Nanobody design against a Bacillus short-chain dehydrogenase/reductase family oxidoreductase

Target sequence: MNKLKGKIALVTGASRGIGRSIALHLAQAGALVVVHYSKRKEEAESVVDQIKQDGGSAFAISADLSTFNGINKLYAMMVNLFKNI

Starting nanobody, numbered sequentially along the chain: QVQLVESGGGSVQAGGSLRLSCAASGKISSVDVFGWFRQAPGKEREGVAALLTIIDRAYYADSVKGRFTVSLDNAKNTVYLQMNSLKPEDTALYYCAASQRFSFRPLRPEEYDYWGQGTQVTVSA

Predicted structure:
């Protein structure tokens, strides 16, 4: 299933719970998944590892979305990824 | 778990070109970033170029931008550094490095877990 091949998907709060499930499904659909977390680095890296084991592509980023600095950091990282190219 | 072996160093006159190779082996499917670093005598190791393989994006130090090109041959698991328009100040021991974690600062040596032994590049005036 490659419906999202060539797409980049940012999943906030993706280290556990609903976010983790979404990240896994988007990667199965062919997206490059950006696994966002605030504090749980090890859990986020576990999601990345699971995606890679399943043949997908992912990496983790951290940002504290409760602050303007954290939101701006995440925004800047995502813009840089889409800049391209 | 990742082994890196550089080759292709040598002596060349200013204005010349060299291509460095870095043969990678081991758990290379999990490598997210390859980097090229250099260290001249009496100086700290500095980042030269990096390839973020997961997003296929290259980064270059300002001092080499437009002259050096980093690339990867997936079939041979070999990273290249094409160095054109070489200058005497490019003289250094060049290292290949790898990380199994994505980095937003890929020209910083602390971002890398695996290192080659280095290959010498000497550029004469």
């Amino acid at each position: 299933m490659n419906k999202l091949k060539g797409k980049i998907a940012l999943v906030t709060g993706a280290s556990r719970g609903i976010g983790r499930s979404i990240a896994l499904h988007l990667a199965q659909a062919g997206a490059l998944v950006v696994v966002h977390y605030s504090k749980r680095k090890e859990e986020a890296e576990s999601v990345v590892d699971q995606i890679k084991q399943d043949g997908g592509s992912a990496f983790a980023i951290s940002a504290d979305l409760s602050t303007f600095n954290g939101i701006n950091k995440l925004y800047a990282m995502m813009v840089n990824l889409f800049k391209n190219i | 778990q990742v082994q890196l072996v550089e080759s292709g160093g040598g002596s060349v006159q200013a204005g010349g070109s060299l291509r460095l190779s870095c043969a990678a082996s081991g758990k290379i499917s999990s490598v997210d970033v390859f980097g090229w670093f250099r260290q001249a005598p009496g100086k700290e190791r500095e980042g030269v170029a990096a390839l973020l393989t997961i997003i296929d994006r290259a980064y270059y130090a300002d001092s080499v931008k437009g002259r050096f090109t980093v690339s990867l041959d997936n079939a041979k698991n070999t990273v290249y550094l094409q160095m054109n328009s070489l200058k005497p100040e490019d003289t250094a021991l060049y290292y290949c490095a790898a990380s199994q974690r994505f980095s937003f600062r890929p020209l910083r040596p602390e971002e890398y877990d695996y290192w080659g032994q280095g290959t010498q590049v000497t550029v004469s005036a």

Every structure and outcome described here was computed, and none was measured.

Trial 1. Ile55Leu/Phe102Ile underperformed the starting design, the first baseline, in silico. In that design, binder Ile55 in CDR2 lay against target Leu81, and binder Phe102 in CDR3 against target Phe59. The variant had no reliable predicted pose. Both mutations kept hydrophobic character while changing shape, so greasiness alone was apparently insufficient, though neither could be blamed individually.

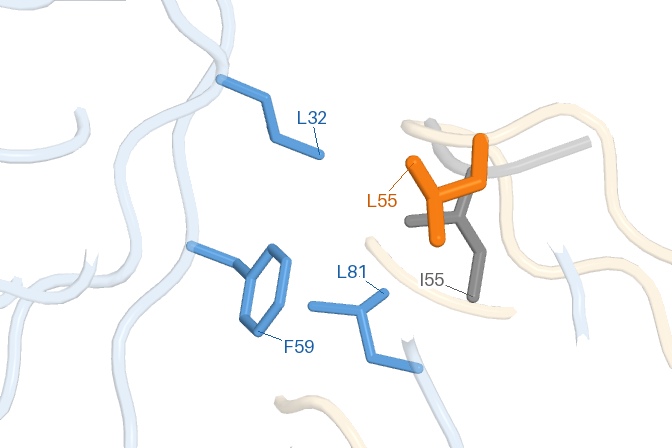
Ile55Leu near target Leu32, Phe59 and Leu81, with the old side chain in gray, the new one in orange and target residues in blue. Here and below, any dashes link polar atoms that lie close in one sampled model; the description keeps to bonds found in a majority of the models.

Trial 2. Ile55Tyr was inferior to the baseline by the score. A larger aromatic side chain replaced the isoleucine that had touched target Leu81, and the complex could no longer be modelled with confidence. The ring may have been hard to accommodate in this arrangement.

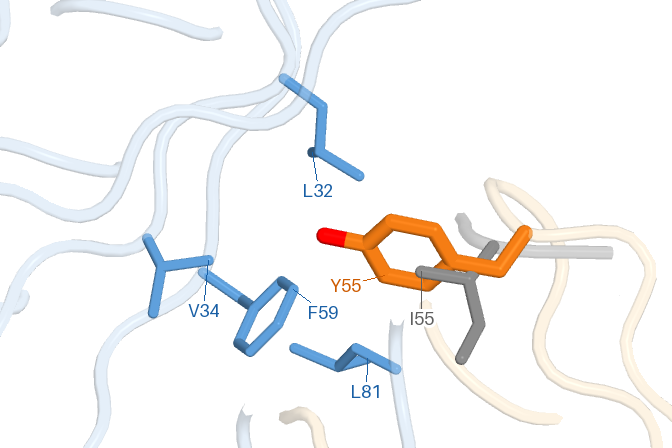
Ile55Tyr laid onto the earlier design's pose, with target Leu32, Val34, Phe59 and Leu81.

Trial 3. Phe102Leu/Phe104Arg underperformed in silico. These CDR3 rings had covered hydrophobic target residues, Phe102 meeting Phe59 and Phe104 meeting Ile61 and Met77. No dependable pose emerged without them. Placing a charged arginine on a nonpolar patch was a plausible cost, but it was not separated from the loss of the ring at 102.

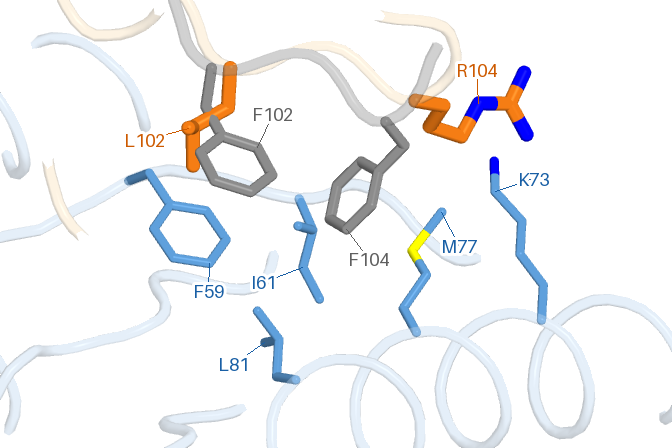
Phe102Leu/Phe104Arg laid onto the earlier design's pose, with target Phe59, Ile61, Lys73, Met77 and Leu81.

Trial 4. Leu52Phe/Ile54Pro scored as inferior to the baseline. In CDR2, Leu52 had made no lasting target contact, whereas Ile54 had rested on the strand residues Leu32, Ser57 and Ala58 of the target. The variant's placement was uncertain. Proline restricts the backbone and may have distorted the loop, although added bulk at 52 could also have interfered.

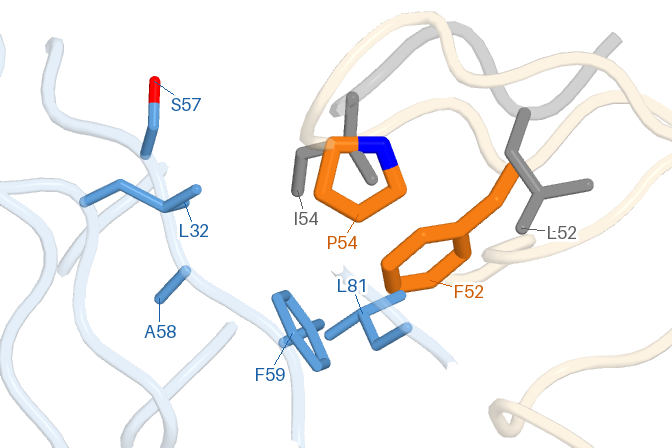
Leu52Phe/Ile54Pro near target Leu32, Ser57, Ala58, Phe59 and Leu81.

Trial 5. Ile54Thr/Ile55Thr also underperformed in silico, and gave no trustworthy pose. Threonine keeps the branching of isoleucine but is smaller and carries a hydroxyl. The pair probably left the tip of CDR2 too polar for the surface around target Leu32 and Leu81.

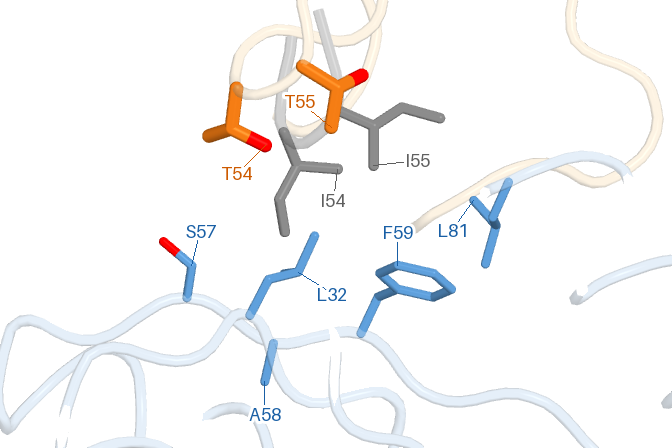
Ile54Thr/Ile55Thr laid onto the earlier design's pose, with target Leu32, Ser57, Ala58, Phe59 and Leu81.

Trial 6. Ser29Tyr/Leu52Asn outperformed the baseline in silico and replaced it. Binder Ser29 in CDR1 had lacked a stable contact, but tyrosine reached a target helix, packing against Lys52 and Gln53 and hydrogen bonding to Gln53. Binder position 52 stayed out of steady contact. The pose shifted: binder Ser30 gained a backbone hydrogen bond to target Lys52, Arg57 a hydrogen bond to target Asn84, and Phe104 a contact with target Asn80, while Ile54 left target Ala58. Tyrosine suits long polar side chains, offering both a flat face and a hydroxyl, but Leu52Asn may have shared in the gain.

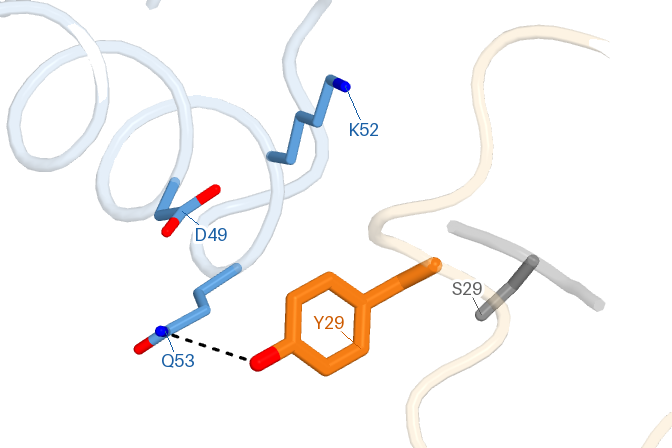
Ser29Tyr beside target Asp49, Lys52 and Gln53.

Trial 7. Ile54Glu/Tyr59Asp was far inferior by the score. In the new baseline, binder Ile54 touched target Leu32, and binder Tyr59, also in CDR2, hydrogen bonded to target Asn84. The variant could not be placed reliably. A charge beside leucine would be costly to bury, and aspartate has much less reach than tyrosine, so either mutation could have been responsible.

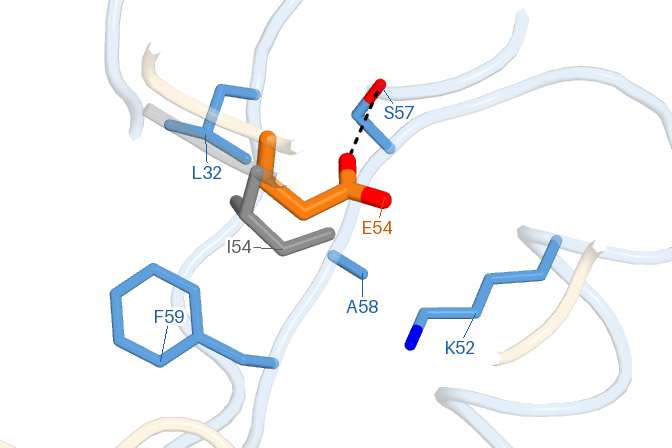
Ile54Glu near target Leu32, Lys52, Ser57, Ala58 and Phe59.

Trial 8. Ile55Tyr, made on the baseline from trial 6, underperformed by a wide margin in silico. Binder Ile55 had by then moved onto Ile85, the last residue of the target sequence. With tyrosine there, the prediction again settled on no convincing pose, leaving no contacts to explain the drop.

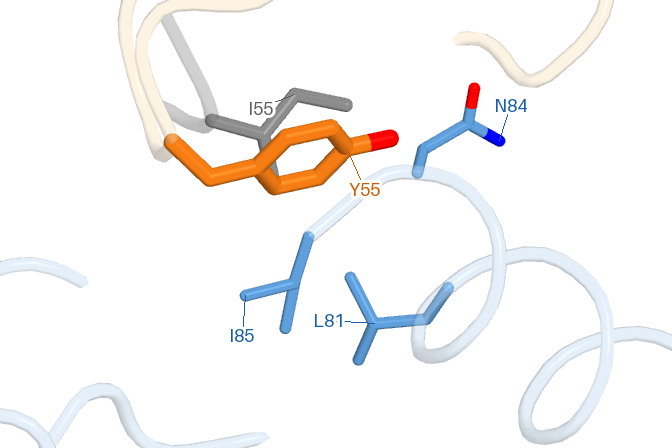
Ile55Tyr near target Leu81, Asn84 and Ile85.

Trial 9. Phe34Tyr/Pro106Val was superior by the score and became the baseline. Neither position, in CDR1 and CDR3 respectively, touched the target consistently before or after, and binder Arg57 lost a hydrogen bond to target Asn84. The contacts did not explain the gain. An added hydroxyl or the removal of a rigid proline may have changed how the loops were held.

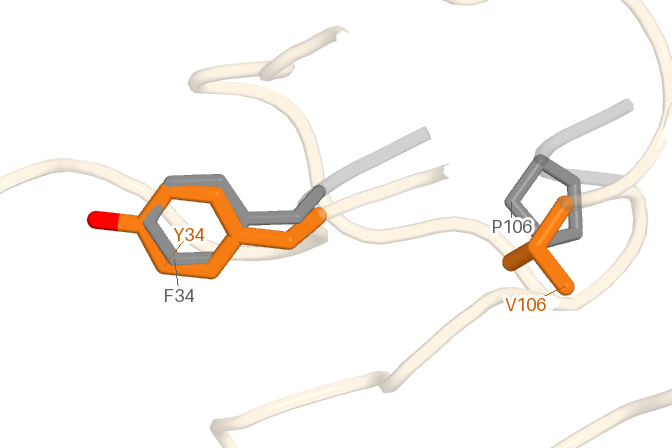
Phe34Tyr/Pro106Val, with no target residue close enough to be drawn.

Trial 10. Ile54Val/Ile55Tyr underperformed the new baseline in silico. Binder Val54 kept the contact that isoleucine had made with target Leu32. Binder Tyr55 retained the contacts of Ile55 with target Asn84 and Ile85 and extended to Leu81. The ring could now be placed, but its wider footprint did not translate into a better result for the pair.

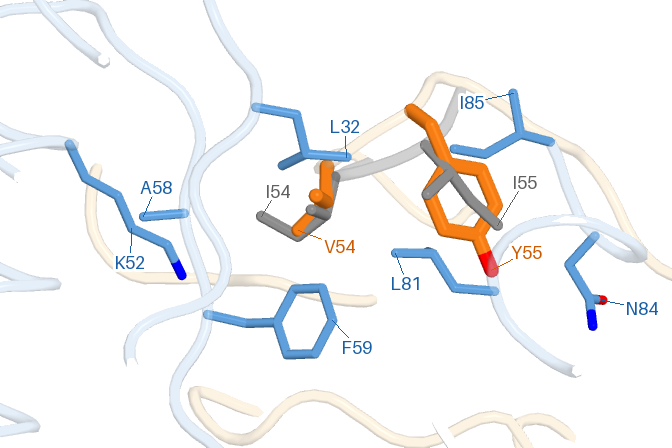
Ile54Val/Ile55Tyr near target Leu32, Lys52, Ala58, Phe59, Leu81, Asn84 and Ile85.

Trial 11. Ile54Val alone was about level with the baseline by the score and was not kept. Where isoleucine had packed against target Leu32, the shorter valine only grazed Leu32, Lys52, Ser57, Ala58 and Phe59. The position evidently tolerated a smaller hydrophobic residue, which pointed to Tyr55, or the combination, as the liability in trial 10.

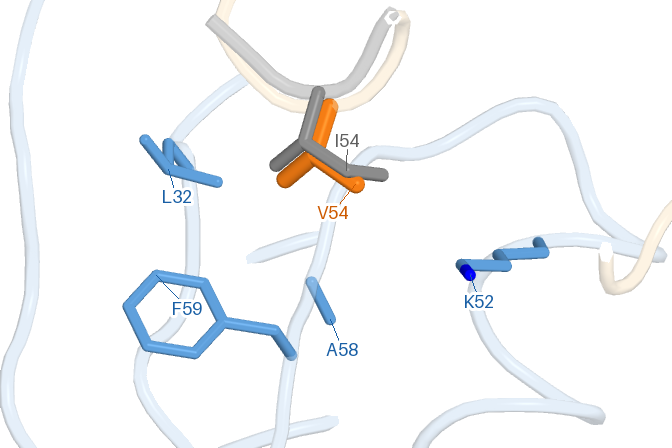
Ile54Val near target Leu32, Lys52, Ala58 and Phe59.

Trial 12. Tyr29Thr/Tyr59Val was far inferior to the baseline by the score. Binder Thr29 lost the packing and hydrogen bond to target Gln53 and merely brushed Lys52, while Val59 lost the hydrogen bond to target Asn84. Binder Ile55 also came off Asn84, and Arg57 exchanged its bond to the Asn84 backbone for another to the same residue. Both replacements were probably too short to reach their partners, loosening the hold on two helices at once.

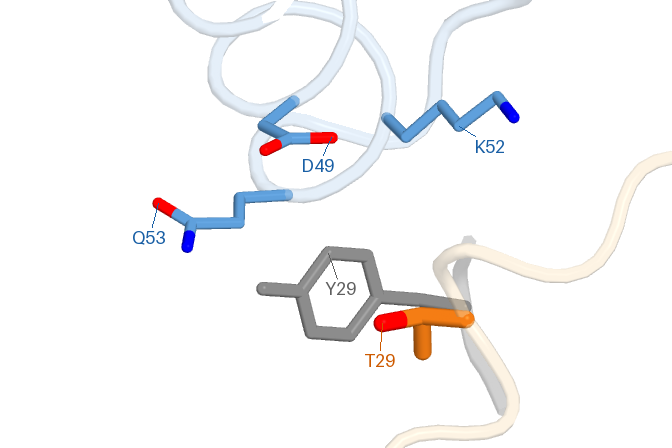
Tyr29Thr beside target Asp49, Lys52 and Gln53.

Trial 13. Arg57Asn/Phe104Leu underperformed in silico. In CDR2, Asn57 preserved the hydrogen bond to the backbone of target Asn84, but not the packing that arginine had supplied. In CDR3, Phe104 had spanned target Met77, Asn80, Leu81 and Asn84, whereas leucine met only the asparagines. Losing the hydrophobic part of that helix face was a likely cost, though its share was not isolated.

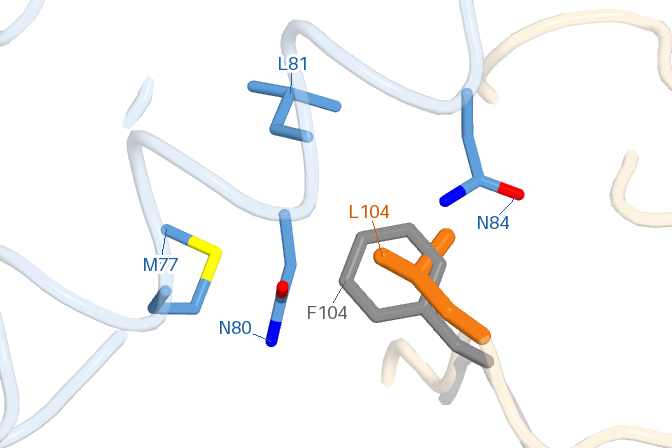
Phe104Leu beside target Met77, Asn80, Leu81 and Asn84.

Trial 14. Tyr59Thr/Phe104Tyr fell far below the baseline in silico, with no credible pose. Threonine shortened the binder side chain that had bonded to target Asn84, and tyrosine added a hydroxyl to the ring lying against target Met77 and Leu81. Burying that hydroxyl may have been unfavorable. However, every variant that replaced binder Tyr59 had fared very poorly, so the loss at 59 was an equally reasonable explanation.

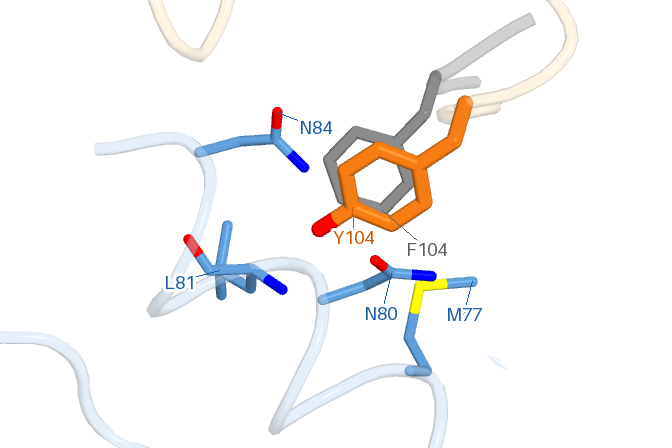
Phe104Tyr beside target Met77, Asn80, Leu81 and Asn84.

Trial 15. Ile55Tyr, made alone on the baseline from trial 9, was inferior by the score. As in trial 10, tyrosine added target Leu81 to the contacts with Asn84 and Ile85, and this time binder Ile54 picked up target Phe59. These added contacts did not account for the decline, but the trial showed that it did not require Ile54Val.

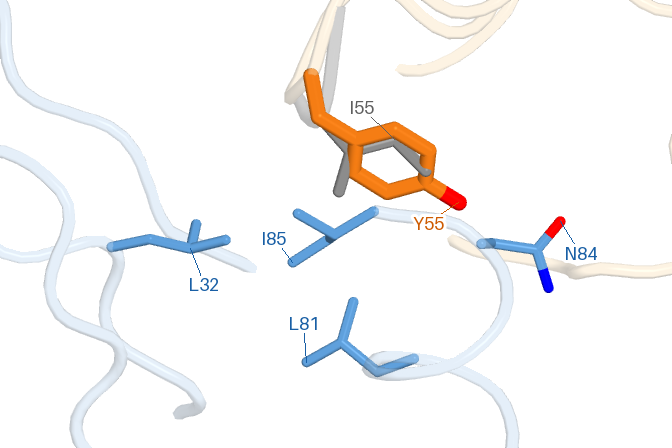
Ile55Tyr near target Leu32, Leu81, Asn84 and Ile85.

Trial 16. Val33Ala/Gln100Thr outperformed the baseline in silico and was carried forward. Binder position 33 in CDR1 had no persistent target contact in either form, and position 100 in CDR3 went from none to a faint touch on target Lys52. Elsewhere, binder Tyr29 regained its packing on Lys52, and Arg57 recovered a hydrogen bond to target Asn84. The smaller side chains may have let the loops settle more favorably, an indirect effect that could not be assigned to either one.

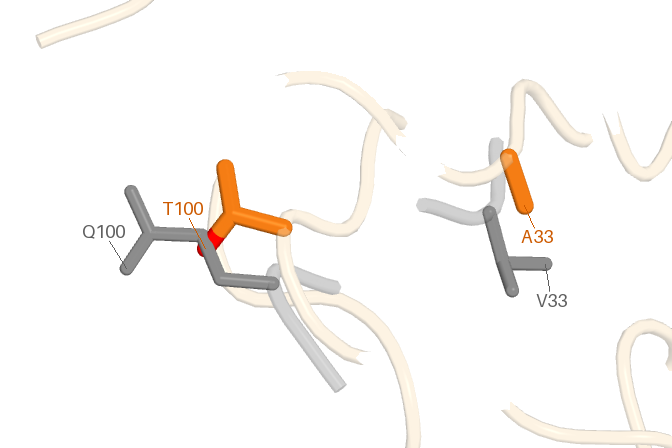
Val33Ala/Gln100Thr, with no target residue close enough to be drawn.

Trial 17. Ile55Tyr, made on the baseline from trial 16, was superior by the score and was retained. The ring again covered target Leu81 in addition to the Asn84 and Ile85 that isoleucine had touched. Binder Ile54 gained packing on target Leu32, while Arg57 gave up a hydrogen bond to Asn84. Tyr55 had the same partners as in trial 15, so its own contacts did not explain the reversal. The two backgrounds differed only by Val33Ala/Gln100Thr, which may have positioned the loops to accept the larger residue.

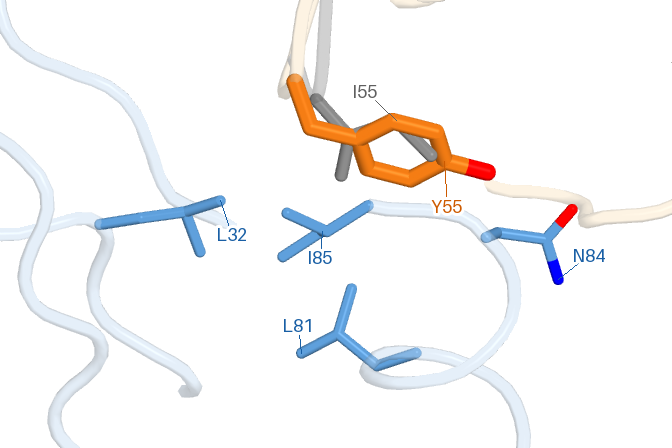
Ile55Tyr with target Leu32, Leu81, Asn84 and Ile85.

Trial 18. Tyr29Phe/Asp32Glu underperformed heavily in silico and was discarded. Binder Phe29 lay against target Asp49 and Gln53, having lost the hydrogen bond to Gln53 and the packing on Lys52. Binder Glu32 in CDR1 kept the salt bridge that aspartate had formed with Lys52, and Phe102 gained a contact with target Met77. The missing hydroxyl was the most visible cause, consistent with trial 12, although the longer acid could also have displaced CDR1.

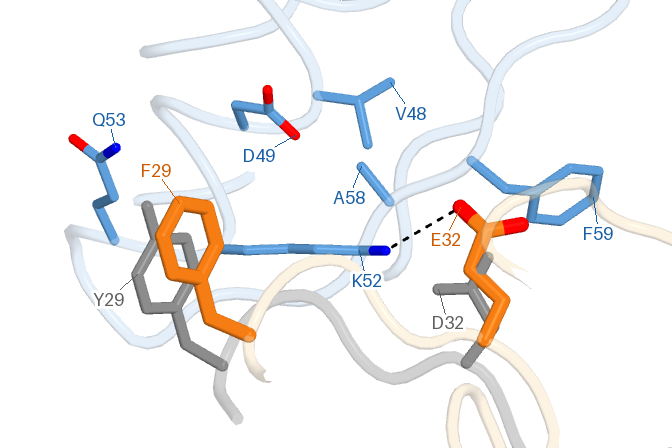
Tyr29Phe/Asp32Glu near target Val48, Asp49, Lys52, Gln53, Ala58 and Phe59.

The best design was the one from trial 17, carrying Ser29Tyr/Val33Ala/Phe34Tyr/Leu52Asn/Ile55Tyr/Gln100Thr/Pro106Val. It was far superior to the starting nanobody by the score, and its interface was predicted with moderate confidence.

Final sequence: QVQLVESGGGSVQAGGSLRLSCAASGKIYSVDAYGWFRQAPGKEREGVAALNTIYDRAYYADSVKGRFTVSLDNAKNTVYLQMNSLKPEDTALYYCAASTRFSFRVLRPEEYDYWGQGTQVTVSA

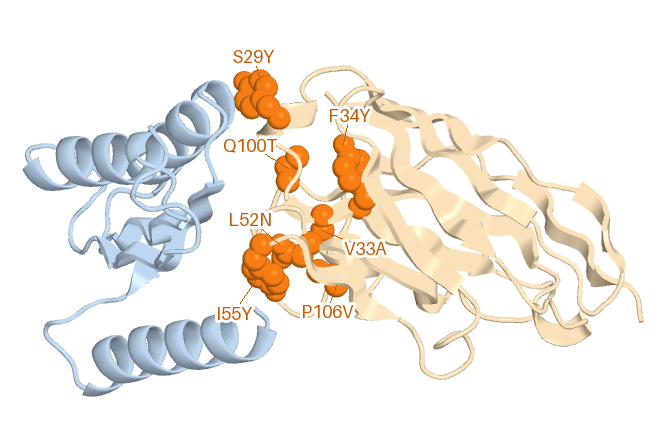
The whole final complex, with the target in pale blue, the binder in pale orange and the side chains that differ from the start as orange spheres.

On the target's polar helix, the predictions favored complementary charges and hydrogen bonds from CDR1. Binder Lys27 paired with target Asp49, Asp32 paired with Lys52, and Ser30 made a backbone hydrogen bond to Lys52. Tyrosine was preferred at 29, where it both packed against Lys52 and Gln53 and bonded to Gln53.

On the neighboring strands and the helix bearing Met77, the predictions favored hydrophobic cover: isoleucine or valine at binder position 54 for target Leu32, Phe102 for target Phe59, and Phe104 across target Met77, Asn80, Leu81 and Asn84. The end of that helix suited long hydrogen-bonding side chains, with binder Arg57 reaching the backbone of Lys83 and Asn84, and binder Tyr59 reaching Asn84. Tyrosine at 55 covered target Leu81, Asn84 and Ile85, but was favored only once Ala33 and Thr100 were present, so positions with little direct contact also mattered.

The predictions disfavored variants with polar residues, charges or proline at 54, short side chains at 57 or 59, or replacements for Tyr29, Phe102 or Phe104. Those mutations were all tested in pairs, so the warnings apply most firmly to the combinations tried.